Scientist: The target is the bacterial flagellar protein FliJ: MTKKGFQLDQVLNFRKEMEKMRKIDFAAAKYELDGANEQLARAESAMRRLSEELREKQIDGISANDLQLYANFSRKKREQIIDQRQEVVALERKVVEKRETLLTAAKDKKVLEAFKERKVQAMKRDAAERELHFLDEISIQKKGHGKR

The starting design is a 63-residue minibinder: SDEESDEGLTFAERIARLMREDSEEKAAKVERFAISQRLKRLFKRIAEGGGEEPIEEAWRLLQ

Modelled complex:
């Protein structure tokens, strides 16, 4: 192993570890986003169902107590949904950022892998050429002995 | 029927349940954040030469 070959392997191993760490970063961000999306979806669905139920009760007559409960909860919940939507947007940006970081780490690893493969193939060609030259040397030497 | 769409709750009871679910959602959000922070700590251990073992632990946490 040459000094440059050892340094190349060290850099490649570092890039492999960076890619693994970026995969975890992305997965963690996606986990947070998925949970936030589920929470928002549940909150929006609950408000839709509650609003529909209120409309039906208005036809049959709704108590002042029930109307007050709806008004207070609805006001609070709508404020929460606004905050939740903002959180989802922020988490979406985080997921995009972590995905881009992962893609960069994967690309960096692939560039170095391609460079290493090219050097390995060049070394194989050089070794094969030296072997052919050696075989030619033996053949020339053999002819010189046999003719002389 | 009312039983298919009705959870057996009055309107006030349904609102009270939704209020309790808000508290559970806050706890769930805290737990999600805690899991994310544990993943970051495992990530640091990997970066500091913790080997391959922290990666397997991180995958278990995401399951």
């Amino acid at each position: 192993m040459t000094k440059k070959g050892f340094q190349l392997d060290q850099v490649l191993n570092f890039r492999k570890e960076m890619e693994k760490m970026r995969k975890i970063d992305f997965a963690a961000a996606k986990y947070e986003l998925d949970g936030a999306n589920e929470q928002l979806a549940r909150a929006e669905s609950a408000m839709r169902r509650l609003s529909e139920e209120l409309r039906e009760k208005q036809i049959d007559g709704i108590s002042a107590n029930d109307l007050q409960l709806y008004a207070n909860f609805s006001r609070k919940k709508r404020e929460q949904i606004i905050d939740q939507r903002q959180e989802v947007v922020a988490l979406e940006r985080k997921v995009v950022e972590k995905r881009e970081t992962l893609l960069t780490a994967a690309k960096d690893k692939k560039v170095l892998e391609a460079f290493k493969e090219r050097k390995v193939q060049a070394m194989k060609r050089d070794a094969a050429e030296r072997e052919l030259h050696f075989l030619d040397e033996i053949s020339i030497q053999k002819k010189g002995h046999g003719k002389r | 029927s009312d039983e298919e769409s009705d959870e057996g709750l009055t309107f006030a009871e349904r609102i009270a349940r939704l209020m309790r679910e808000d508290s559970e959602e806050k706890a769930a959000k805290v737990e999600r954040f805690a899991i994310s922070q544990r993943l970051k700590r495992l990530f640091k251990r990997i970066a500091e030469g913790g080997g391959e073992e922290p990666i397997e632990e991180a995958w278990r946490l995401l399951q």

How does it sit?

Colleague: The structures and binding effects here all come from computation, not measurement. The binder's long first helix lies along the helical target. At one end, binder F11, I15, L18 and M19 cover a patch around target L50, Y70 and F73. In the middle, binder D22, E25 and K29 form salt bridges with target K77, R42 and E87. Farther along, binder L39, F43, I46 and the second helix meet the target between K20 and Y31.

Scientist: Does F11S together with S36P hurt binding?

Colleague: Yes, it hurts predicted binding. Binder F11 nestles among target L50, E53, L54, K57, D66 and Y70, while binder S36 hydrogen-bonds to target E32. The variant cannot be placed reliably. Losing the ring or putting proline in a helix could each be responsible.

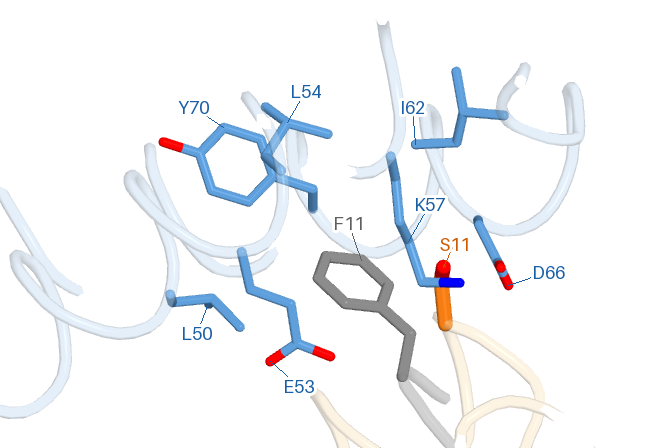
F11S laid onto the parent's pose near target L50, L54 and Y70, with the old side chain gray, the new one orange and target residues blue. These views use one predicted model apiece and draw its polar contacts as dashes; only those that persist from model to model count as bonds in the text.

Scientist: Could L18I boost affinity?

Colleague: No, it is predicted to reduce it. Binder L18 rests against target L50 and F73. Isoleucine branches closer to the backbone and may fit less well, though there is no dependable pose to confirm that.

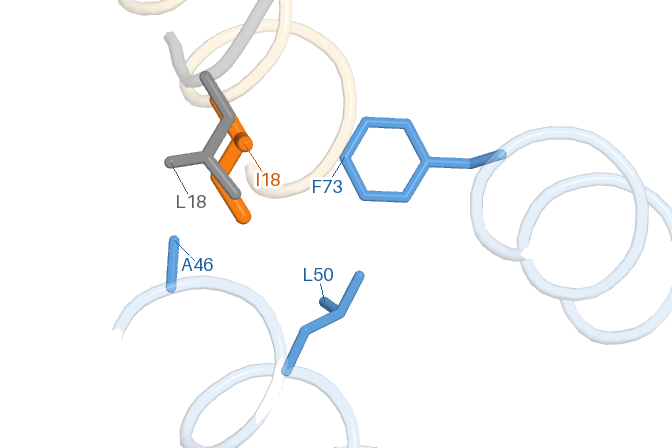
L18I beside target A46, L50 and F73.

Scientist: If you tried S36V, what would you anticipate?

Colleague: Essentially no change in predicted binding. Valine still touches target E32 but gives up serine's hydrogen bond. Elsewhere, binder K40 leaves the like-charged target K94, and binder A47 loses target M21. These changes may cancel, and the parent sequence keeps serine.

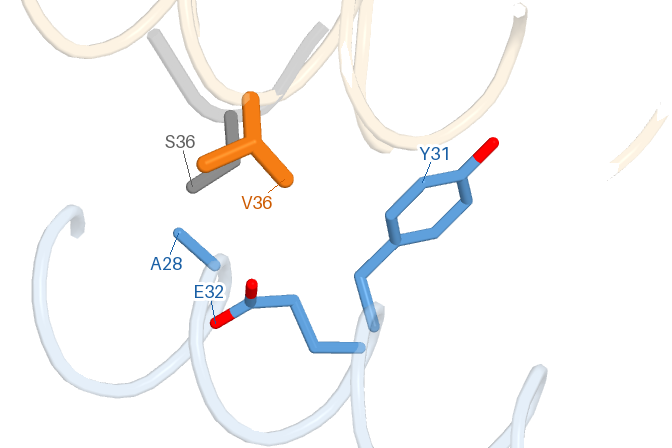
S36V beside target A28, Y31 and E32.

Scientist: What happens to affinity with F11K?

Colleague: Predicted affinity falls. No trustworthy pose emerges, but a flexible, charged lysine is probably a poor replacement for a ring lying against target L50, L54 and Y70.

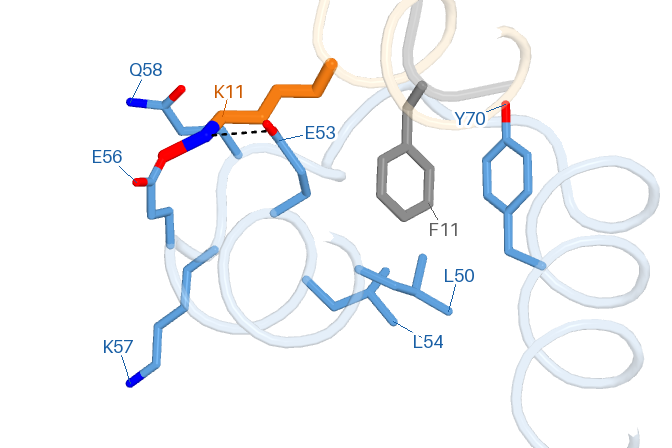
F11K among target L50, E53, L54 and Y70.

Scientist: Would ordering D22P give me a better binder?

Colleague: No, it is predicted to be worse. Proline cannot make aspartate's salt bridge to target K77 and may distort the binder's first helix. The variant's placement is too uncertain to separate these explanations.

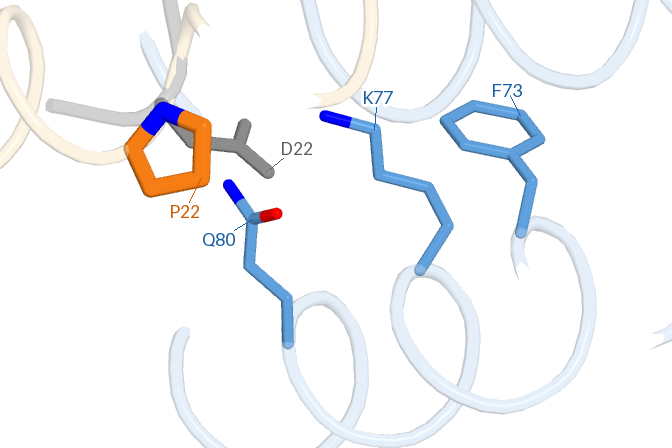
D22P near target F73, K77 and Q80.

Scientist: Does I15L hurt binding?

Colleague: Yes, modelled binding suffers. Binder I15 fits against target L50, L69, Y70 and F73, whereas the leucine variant has no convincing placement. Both side chains are hydrophobic and equally large, which suggests that shape matters.

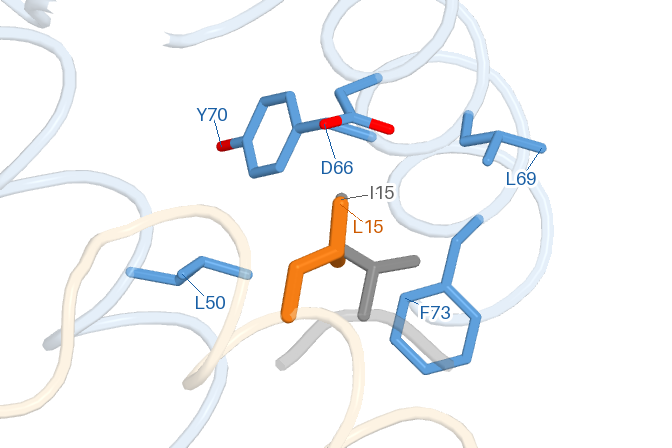
I15L among target L50, L69, Y70 and F73.

Scientist: Could R32Q strengthen binding?

Colleague: No, it is expected to weaken it. Binder R32 lies along target Y31 and G35 and hydrogen-bonds to Q39. The shorter glutamine may be unable to do both jobs, although its contacts are unresolved.

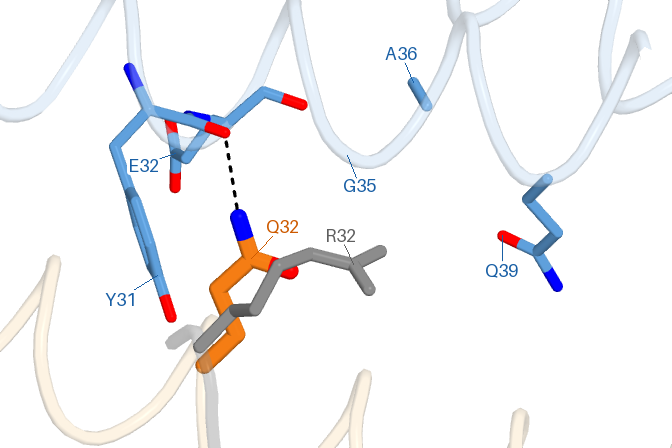
R32Q near target Y31, G35 and Q39.

Scientist: What would you anticipate from F11D?

Colleague: A decline in predicted binding. The pose is uncertain, but aspartate would remove the ring's hydrophobic surface and bring negative charge near target E53 and D66.

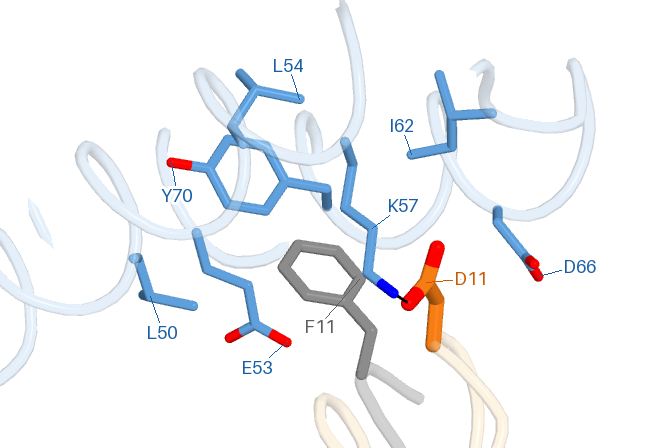
F11D among target L50, E53, D66 and Y70.

Scientist: What happens to affinity when F11R is introduced?

Colleague: Computed affinity falls. Arginine could in principle pair with target E53 or D66, yet no reliable arrangement appears. Since both charges fare poorly here, phenylalanine's nonpolar packing is probably what counts.

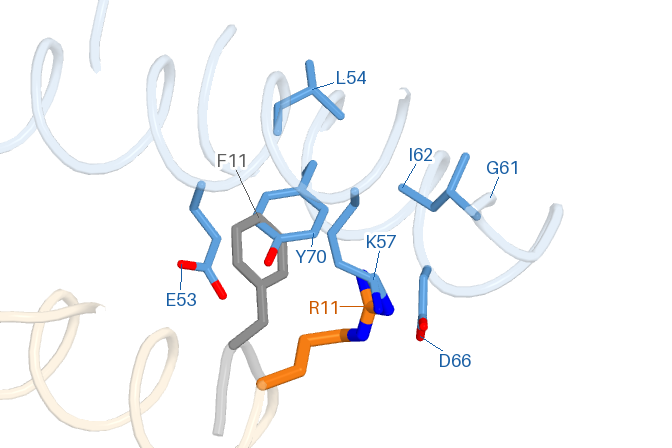
F11R among target E53, L54, D66 and Y70.

Scientist: Would ordering F43A with I46A give me a better binder?

Colleague: Yes, a far better one by prediction, and it becomes the parent sequence. Binder F43 lies against target M21 and D25, while A43 meets M21 and I24. Binder position 46 trades its contact with target M21 for a glancing one with E17. Smaller side chains may let this end settle more comfortably, but neither substitution can be credited alone.

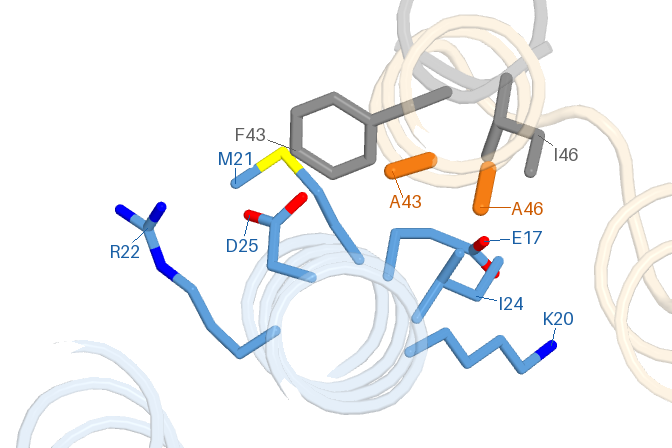
F43A and I46A near target E17, M21, I24 and D25.

Scientist: Does A47S hurt binding?

Colleague: No, predicted binding is essentially unchanged. Either small residue touches target M21, and the hydroxyl appears to add nothing. Alanine stays.

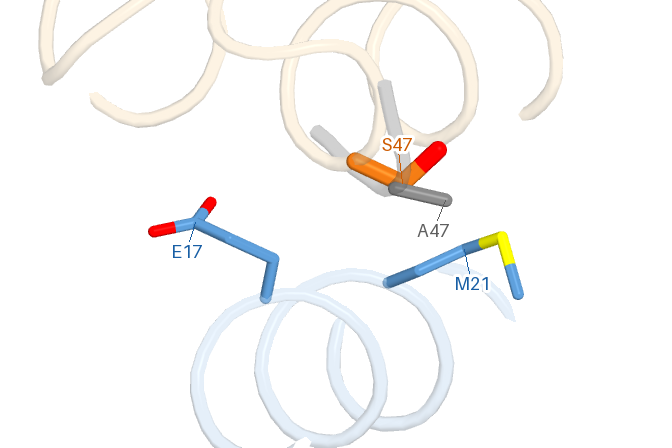
A47S beside target E17 and M21.

Scientist: Could E25A boost affinity?

Colleague: No, it is expected to stay level. In this parent sequence, binder E25 leans on target Q39, and alanine instead makes a backbone hydrogen bond to that residue. One contact may compensate for the other. Glutamate is retained.

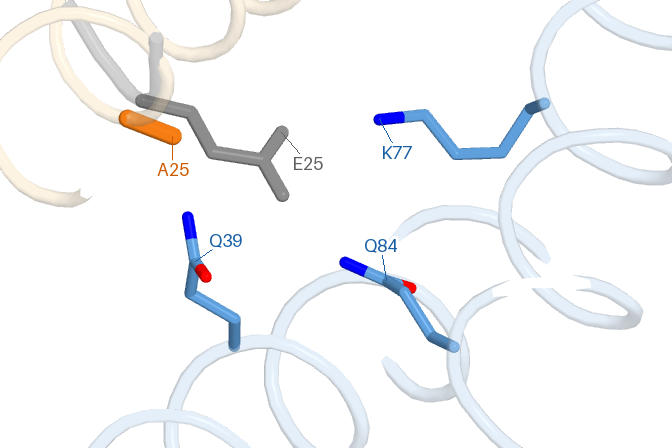
E25A near target Q39, K77 and Q84.

Scientist: If you tried I15L in this parent sequence, what would you expect?

Colleague: A predicted decline again. Leucine keeps target L69 and F73 but loses isoleucine's contacts with L50 and Y70. That supports the idea that isoleucine's branching suits this patch.

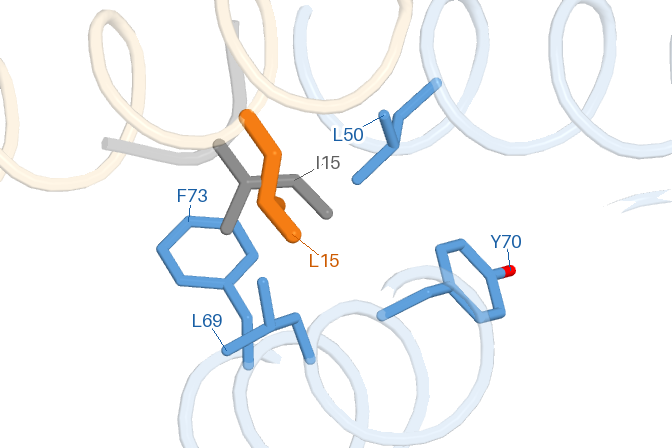
I15L beside target L50, L69, Y70 and F73.

Scientist: What happens to affinity with L39F and P54E together?

Colleague: Modelled affinity falls. Binder L39 sits against target I24 and A28, while phenylalanine only grazes I24. Binder P54 also brushes target I24, and glutamate finds no lasting partner. The ring may be too bulky, but the two effects cannot be separated.

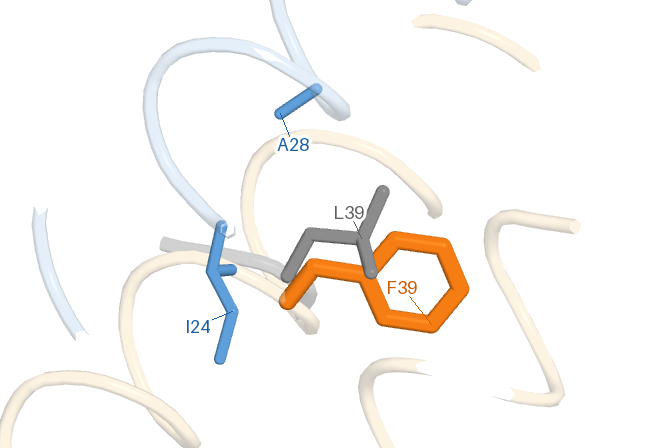
L39F beside target I24 and A28.

Scientist: Would ordering I55V give me a better binder?

Colleague: Yes, a better one in the predictions, so it joins the parent sequence. Both residues reach from the binder's second helix to target K20 and I24, so the contacts do not explain the gain.

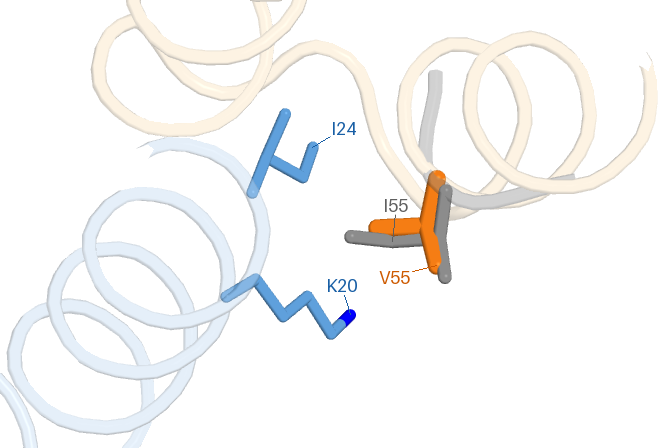
I55V beside target K20 and I24.

Scientist: Does F11D with A46K hurt binding?

Colleague: Yes, predicted binding is far worse, and no credible pose remains. Binder position 11 loses its ring, a substitution already unfavorable alone. Binder A46 now rests against target K20, so lysine there might add crowding and repulsion, though its share is unknown.

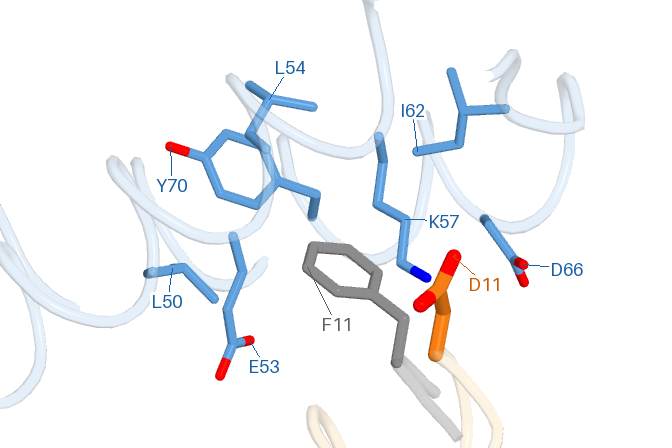
F11D among target L50, E53, L54, D66 and Y70.

Scientist: Could S36V boost binding in the current parent sequence?

Colleague: Yes, here it is predicted to help, and it is carried forward. Valine loses the hydrogen bond to target E32 but touches both E32 and Y31. Binder K40 again leaves target K94, while binder R32 comes near the like-charged target R42. The Y31 contact, absent in the earlier S36V trial, may explain the difference, perhaps because the intervening substitutions shift how the helix sits.

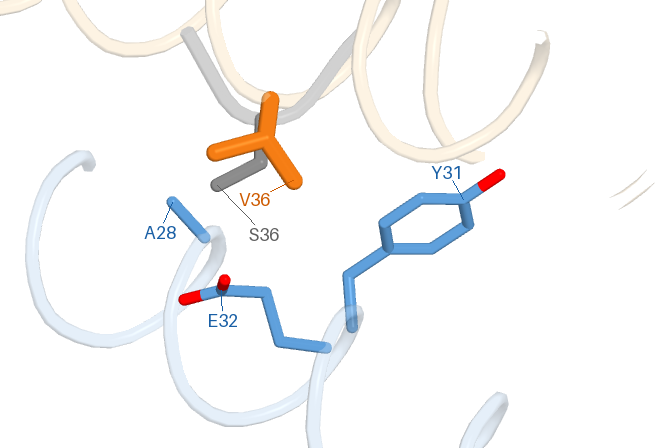
S36V near target A28, Y31 and E32.

Scientist: Which design comes out best overall?

Colleague: The one carrying S36V, F43A, I46A and I55V. It has a confidently modelled interface and is predicted to bind far better than the start: SDEESDEGLTFAERIARLMREDSEEKAAKVERFAIVQRLKRLAKRAAEGGGEEPVEEAWRLLQ

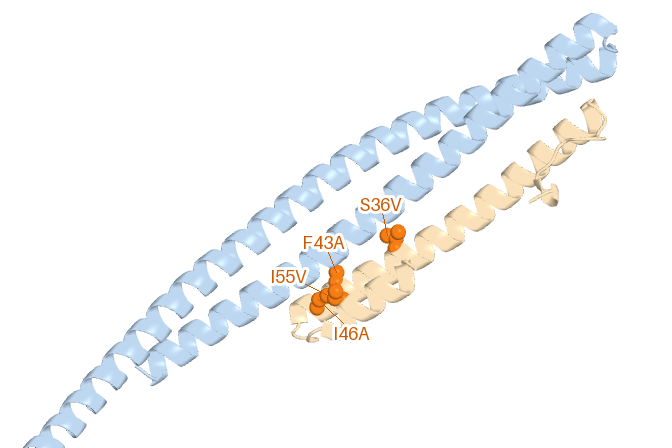
The whole final complex, with the target pale blue, the binder pale orange and the side chains from S36V, F43A, I46A and I55V as orange spheres.

Scientist: So what does this target want from a binder?

Colleague: The predictions favor closely fitted hydrophobic side chains against the target's L50, Y70 and F73 patch: phenylalanine at binder position 11, isoleucine at 15 and leucine at 18. In the middle, they favor keeping binder D22 opposite target K77 and binder R32 along target Y31 and Q39, while position 25 tolerates alanine.

Toward target K20, M21 and I24, they favor small residues, with alanines together at binder positions 43 and 46, valine at 55, and alanine or serine at 47. With the alanines and V55 in place, valine is also preferred at 36.

They disfavor charge at binder position 11, swapping leucine and isoleucine at 15 or 18, and glutamine at 32. Proline within the first helix also looks best avoided, as do a ring at 39 and lysine at 46, although those last two appear only in paired substitutions.